# Fitting a nanobody to the helices of tubulin-specific chaperone A

How does a binder grip a surface where hydrophobic side chains lie among charged ones? Covering the former can pay, but stripping water from the latter is costly unless they find partners. That was the problem posed by a largely helical site on tubulin-specific chaperone A from Acytosteliales.

The target: MVLVSKSSTLASDLNRNLKVKIDSLKRLEKDYKYYQKELEEQKNTVQQFKNDSTKDEYDVKKQVEILDENKTMIIDTVKRLTDSVNILTDFLDDNQDKTESLEQYNEALELVERLYSEYLDGN

The starting nanobody: QVQLQESGGGLVQAGGSLRLSCAASGSPLIPILMGWYRQAPGKQRELVAAIDMGGEEAYANSVKGRFTISRDNAANTVYLQMNSLKPEDTAVYYCNVLAFKKRLKFVEYWGQGTQVTVSS

In silico complex, binder last:
């Protein structure tokens, strides 16, 4: 009879898998916040160059091109972020009865709900 | 169950204009990102323009100043106004919608594409 090893192995595997998915989503959230900060800084730089009499039209144009590249990077990051949210929520749904008792279950829900409110609320 | 239908493509001479439309039909959805991609023969599909829920717009450098994206939230429709068209703009244009489908899940939808051909 091998009752102990199978039960503890399954719970340990689920805990490890849940942690990996949480950590992956947190990394993408950090990347997204970094790119948003870069976007805001670049908006300020563009405005600063426009007001600087030592900068010509080509200097300003180059900064605007960087700003546009930042915007397209954010679009890519949003798609990666939503994919990672789906991976986490699919894992929780697929293992619902077993994951609801895990220590990190509430952390996973709070993470996903925070991202939903920050990015889907349409501010 | 959600379908994206592009319209407004066709043949136009260089310097001309076209307006693309993409309407979502079927089940209700909450679009968080809507946009247009294009693919020319032998090339990879590329972003043309996108617009988020807050109205922030992004454009590929090759189309900035010539193309304008807009959306009608009540109709779940996204538009692409294409002015000063060039032969290099010739491609199949695809509508793309990233949407919230149900609690805590997202779905990406693609249209079937509409051909834009710029002659001369």

Every structure and binding outcome here was predicted by computer, not measured. Numbering is sequential along each chain, with no antibody scheme.

Initially, the nanobody's CDR3 loop lay against target residues including T82, V85 and Y116, while CDR1, CDR2 and the framework gathered around target K71 to K79. Each candidate was made from the best design so far, the reference, and compared with it. Edited positions always belong to the binder.

## The CDR3 face and its edges

The first candidate, A to E at position 58, L to K at position 104 and F to A at position 106, registered a large drop in predicted affinity. It could not be placed reliably. Binder F106 had covered target T82, V85 and L120, and binder L104 had met target V112 and Y116, so lost hydrophobic packing was a plausible cause.

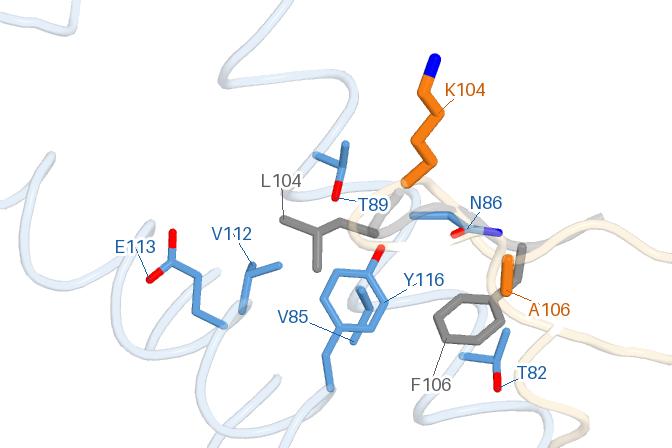
The edits F to A at position 106 and L to K at position 104 near target V85 and Y116, with old side chains gray, new ones orange and target residues blue. Dashes in these pictures mark polar contacts in a single prediction; the text follows the consensus of the predictions, so the two can differ.

For the candidate with L to K at position 98 and E to Y at position 108, predicted binding deteriorated sharply. Its pose was uncertain, but both original residues had contacted target K79. Adding a positive charge there while removing a salt bridge may have caused repulsion.

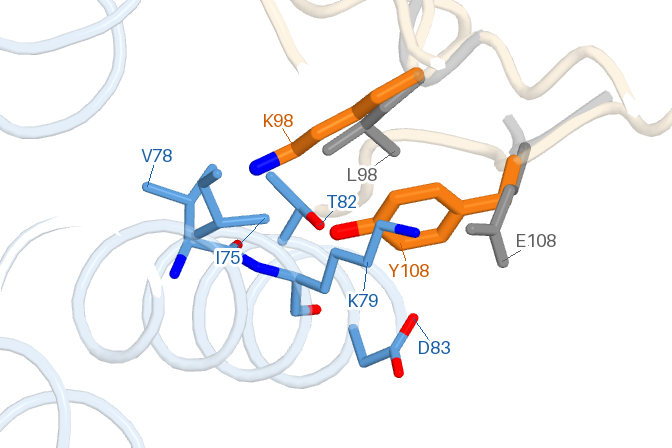
The edits L to K at position 98 and E to Y at position 108, laid onto the reference pose near target K79 and T82.

Following I to T at position 30 and M to R at position 53, the modelled complex was more stable. Position 30 made no lasting contact either way. Methionine had rested on target G122, whereas arginine only grazed it and D121. Elsewhere, binder L47 gained packing on target I75, and binder R103 on target Y116. The cause remained unclear, but both edits entered the reference.

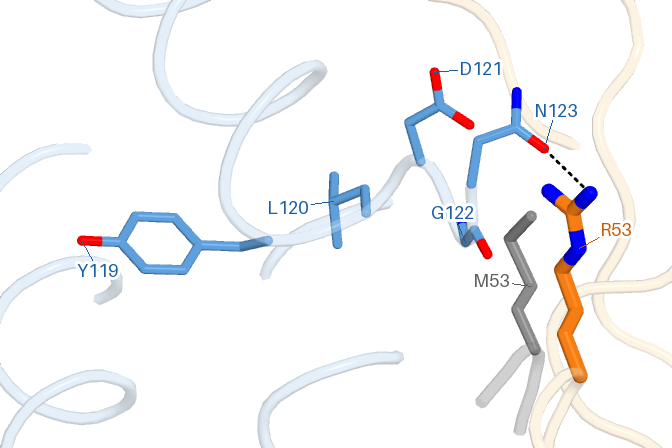
The edit M to R at position 53 beside target D121 and G122.

## CDR2 and the polar contacts

The verdict on A to D at position 58 with K to R at position 105 was greatly reduced predicted binding. Arginine preserved the salt bridges to target D90 and D93, and aspartate hydrogen-bonded to target T72. Losses elsewhere, including bonds to target K79 and E113, perhaps outweighed that gain.

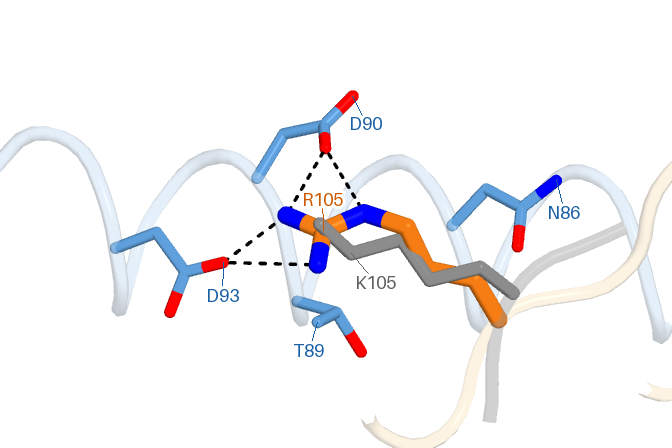
The edit K to R at position 105 beside target T89, D90 and D93.

With I to V at position 32, R to N at position 53 and F to L at position 100, predicted affinity stayed about level. Leucine kept contact with target Y116, asparagine settled on target G122, and position 32 remained marginal. These positions seemed tolerant, but the reference stood.

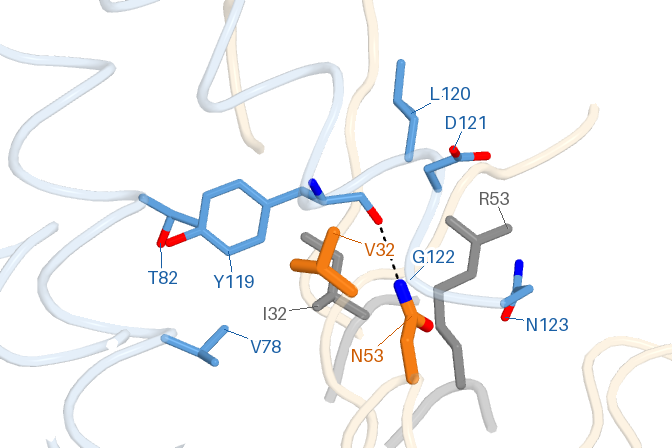
The edits R to N at position 53 and I to V at position 32 near target V78, L120 and G122.

For the candidate with I to V at position 32 and A to D at position 58, binding was predicted to weaken. Valine reached target Y119 and aspartate again bonded to target T72, but binder N96 again lost its hydrogen bond to target K79. One new bond apparently did not guarantee a net gain.

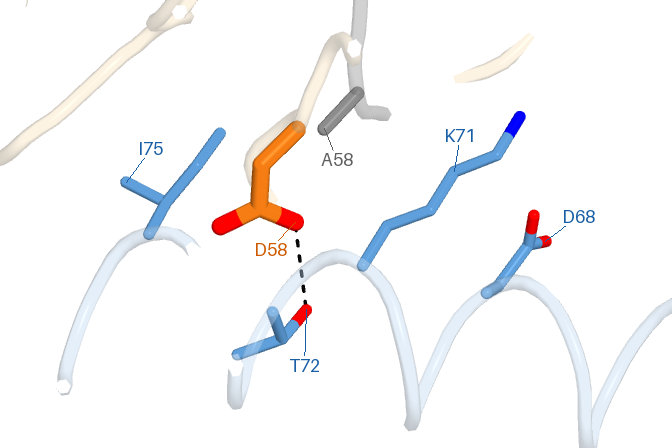
The edit A to D at position 58 near target K71, T72 and I75.

Following E to Q at position 57 and N to D at position 96, the modelled complex was about equally stable. The hydrogen bond to target K79 became a salt bridge, while position 57 lost its backbone bond to target K71. The effects may have cancelled, and neither edit was kept.

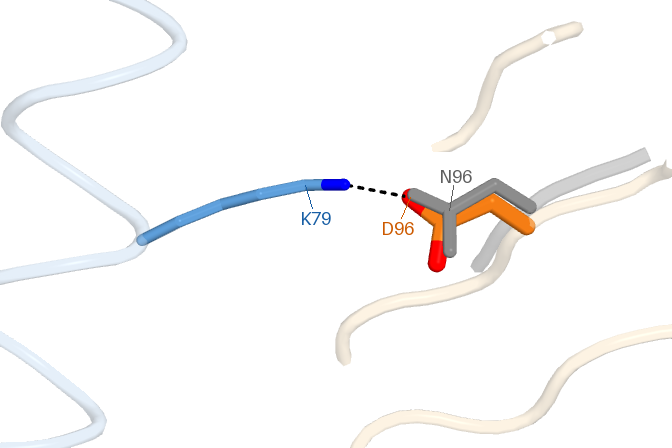
The edit N to D at position 96 beside target K79.

## Along CDR3 and across to CDR1

The verdict on F to M at position 100 with K to W at position 105 was essentially unchanged predicted binding, so both were dropped. Methionine still touched target Y116. Tryptophan traded the salt bridges for packing on target N86 and D90, suggesting that those charge pairs were replaceable.

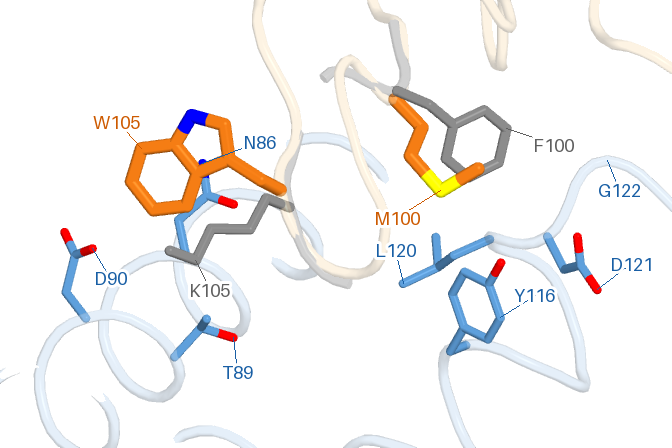
The edits K to W at position 105 and F to M at position 100 near target N86, D90 and Y116.

With L to Y at position 98 and L to P at position 104, predicted affinity fell steeply, and no dependable pose emerged. Tyrosine may have crowded target K79 and T82. Proline, which restricts the backbone and lacks an amide hydrogen, may have disrupted the backbone bond to target T89.

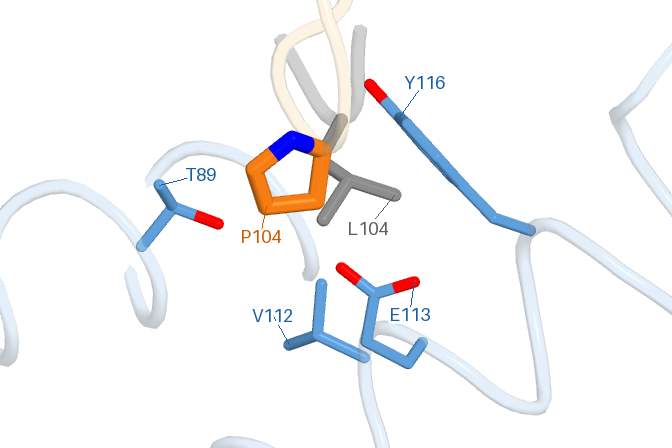
The edit L to P at position 104 near target T89, V112 and Y116.

For the candidate with L to R at position 33 and R to M at position 103, computed binding deteriorated greatly. Its placement was unresolved. A charge had replaced the leucine against target I75, and the arginine paired with target E113 was gone; either could have been responsible.

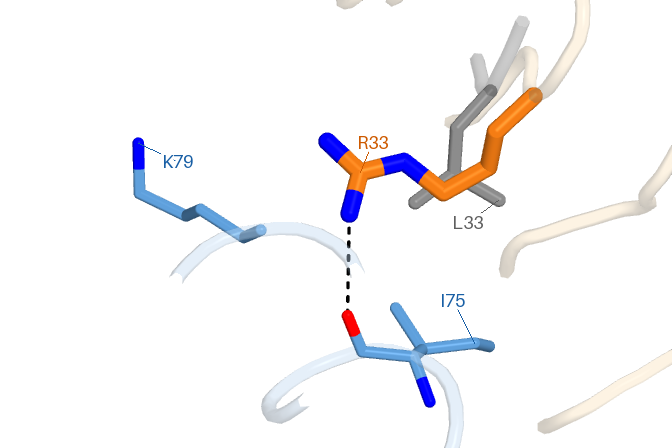
The edit L to R at position 33 beside target I75 and K79.

Following R to L at position 53, Y to I at position 59 and L to I at position 104, the modelled complex was far less stable. The first two positions had made only glancing contacts. Position 104 lost its hold on target T89 and V112 and scarcely reached Y116, while neighbouring binder R103 lost its contacts too. Isoleucine's branching near the backbone may have disturbed the loop.

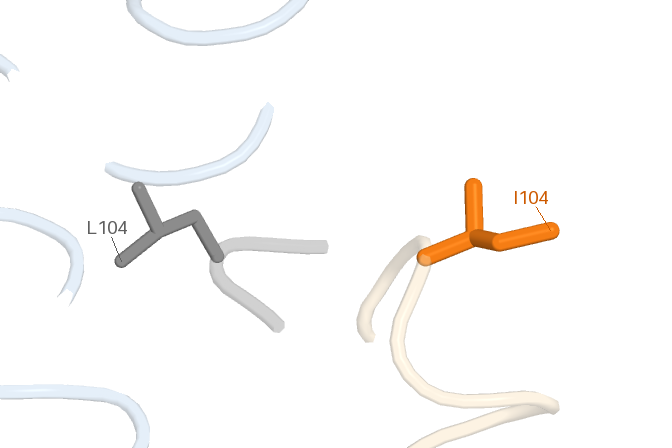
The edit L to I at position 104, with the old binder laid onto the new pose.

The verdict on A to M at position 58, L to Q at position 98 and F to L at position 106 was much weaker predicted binding. No trustworthy pose was available to explain it. Two hydrophobic partners of target T82 had changed together, one becoming polar and the other smaller, which possibly loosened that patch.

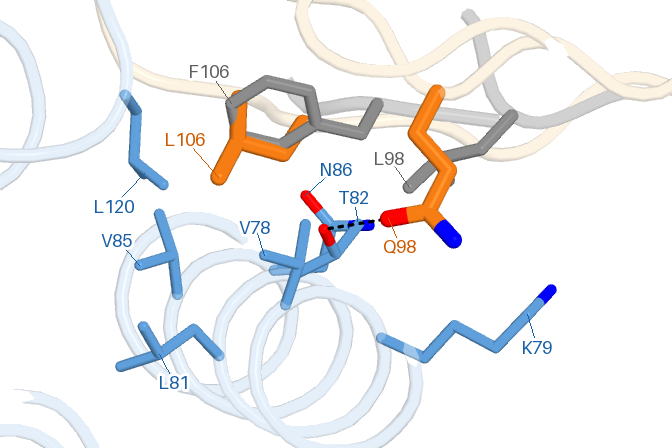
The edits F to L at position 106 and L to Q at position 98 near target K79, T82 and V85.

With L to I at position 33, A to P at position 58 and F to I at position 106, predicted affinity dropped sharply. The first two kept and extended their packing. Isoleucine at 106 retained the backbone bond to target N86 but lost V85 and L120, hinting that the aromatic ring's reach mattered. The reference again stood.

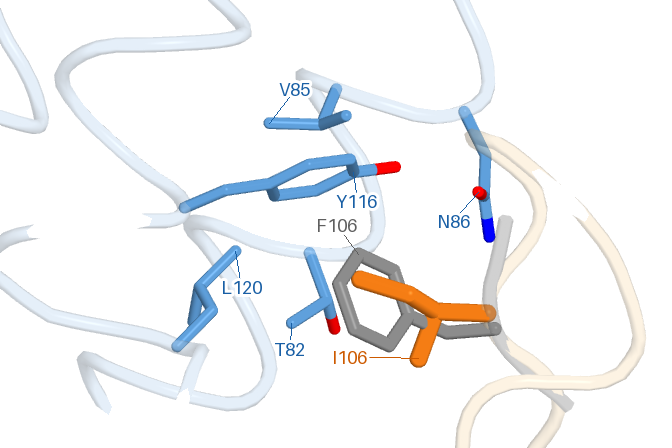
The edit F to I at position 106 among target T82, V85, N86 and L120.

## CDR2 against the helix bearing target I75

For the candidate with D to L at position 52, E to I at position 56 and A to D at position 58, predicted binding improved, and all three edits joined the reference. The pose shifted. Position 52, previously without a steady partner, now packed on target I75 and V78. Position 56 exchanged salt bridges with target K43 and K71 for packing against L39, K71, I74 and I75. The new aspartate bonded to target T72, as it had in two losing candidates, so the added hydrophobic cover was the likelier explanation, although no edit was tested alone.

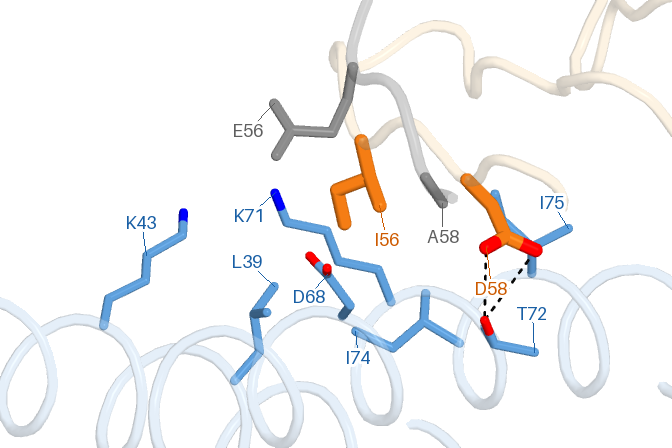
The edits E to I at position 56 and A to D at position 58 near target L39, K71, T72 and I75.

## The target's tail and the CDR3 tip

Following L to R at position 29, E to D at position 57 and F to L at position 100, the modelled complex was about as stable as the new reference. Leucine maintained contact with target Y116, aspartate paired with target K71, and arginine with target D121. Binder R53 lost its own bridge to that residue, perhaps offsetting the gains. Nothing was carried forward.

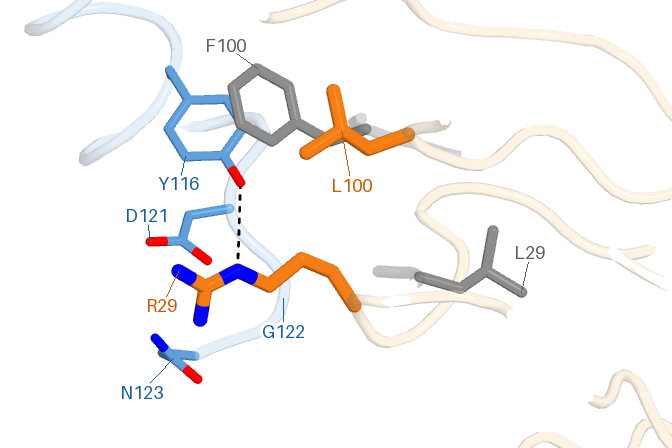
The edits L to R at position 29 and F to L at position 100 near target Y116 and D121.

The verdict on L to R at position 29, L to G at position 104 and K to R at position 105 was little change in predicted binding, and the reference remained. Binder R29 met the target's tail as binder R53 released target D121. Glycine exchanged packing on target V112 for a backbone bond to T89, and position 105 added a bridge to target D93.

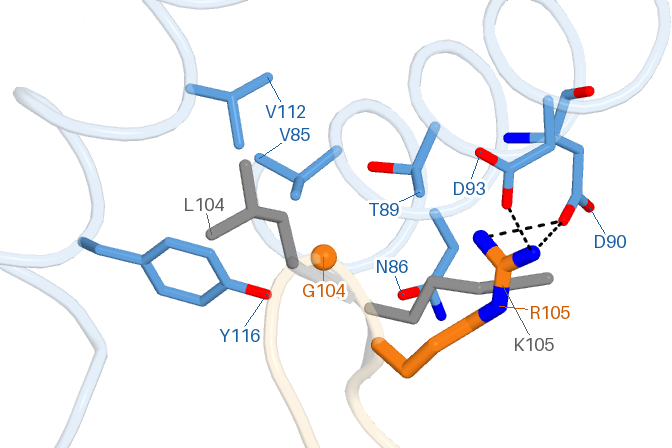
The edits K to R at position 105 and L to G at position 104 near target T89, D93 and V112.

With L to I at position 33 and L to G at position 104, predicted affinity was roughly flat, and neither edit was adopted. Isoleucine added target V78 to its contacts, and glycine again bonded to target T89. Backbone geometry at 104 seemed to matter more than side-chain bulk.

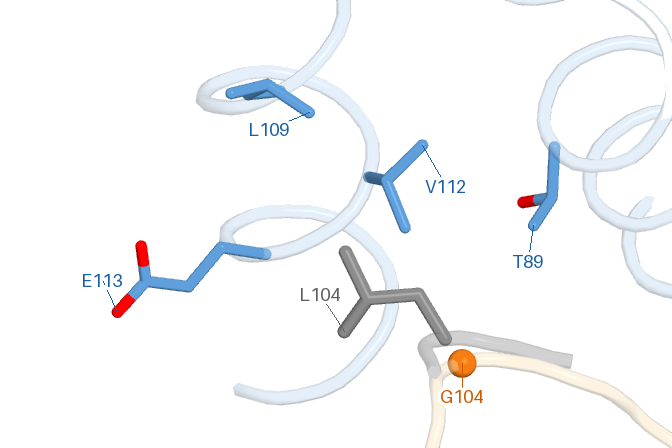
The edit L to G at position 104 near target T89 and V112.

## The whole interface

The best design carried I to T at position 30, D to L at position 52, M to R at position 53, E to I at position 56 and A to D at position 58. It was predicted to bind far better than the start, with a confidently modelled interface.

Its sequence: QVQLQESGGGLVQAGGSLRLSCAASGSPLTPILMGWYRQAPGKQRELVAAILRGGIEDYANSVKGRFTISRDNAANTVYLQMNSLKPEDTAVYYCNVLAFKKRLKFVEYWGQGTQVTVSS

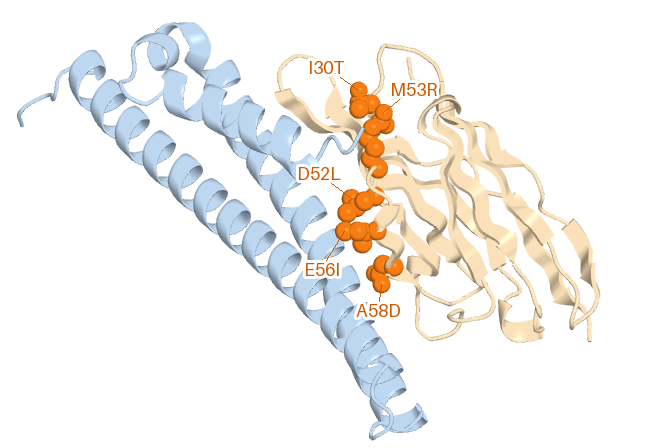
The final complex, with the target pale blue, the binder pale orange and side chains differing from the start as orange spheres.

The predictions favored two hydrophobic patches. Aliphatic residues at binder positions 33, 52 and 56 surrounded target I75, while binder L98 and F106 covered the region around target T82. Every candidate altering either of those last two fared far worse, though always with other edits present. Around the patches, binder Y37 bonded to target K79, and basic side chains met target D68, D90, D93 and D121.

Position 100 tolerated leucine or methionine, 105 accepted tryptophan, and 104 accepted glycine. Since edits came in groups, the cautions were tentative: the predictions disfavored positive charge at 33 or 98, proline or isoleucine at 104, smaller residues at 106, and aspartate at 58 without its hydrophobic CDR2 neighbours. New salt bridges did not reliably improve predicted binding.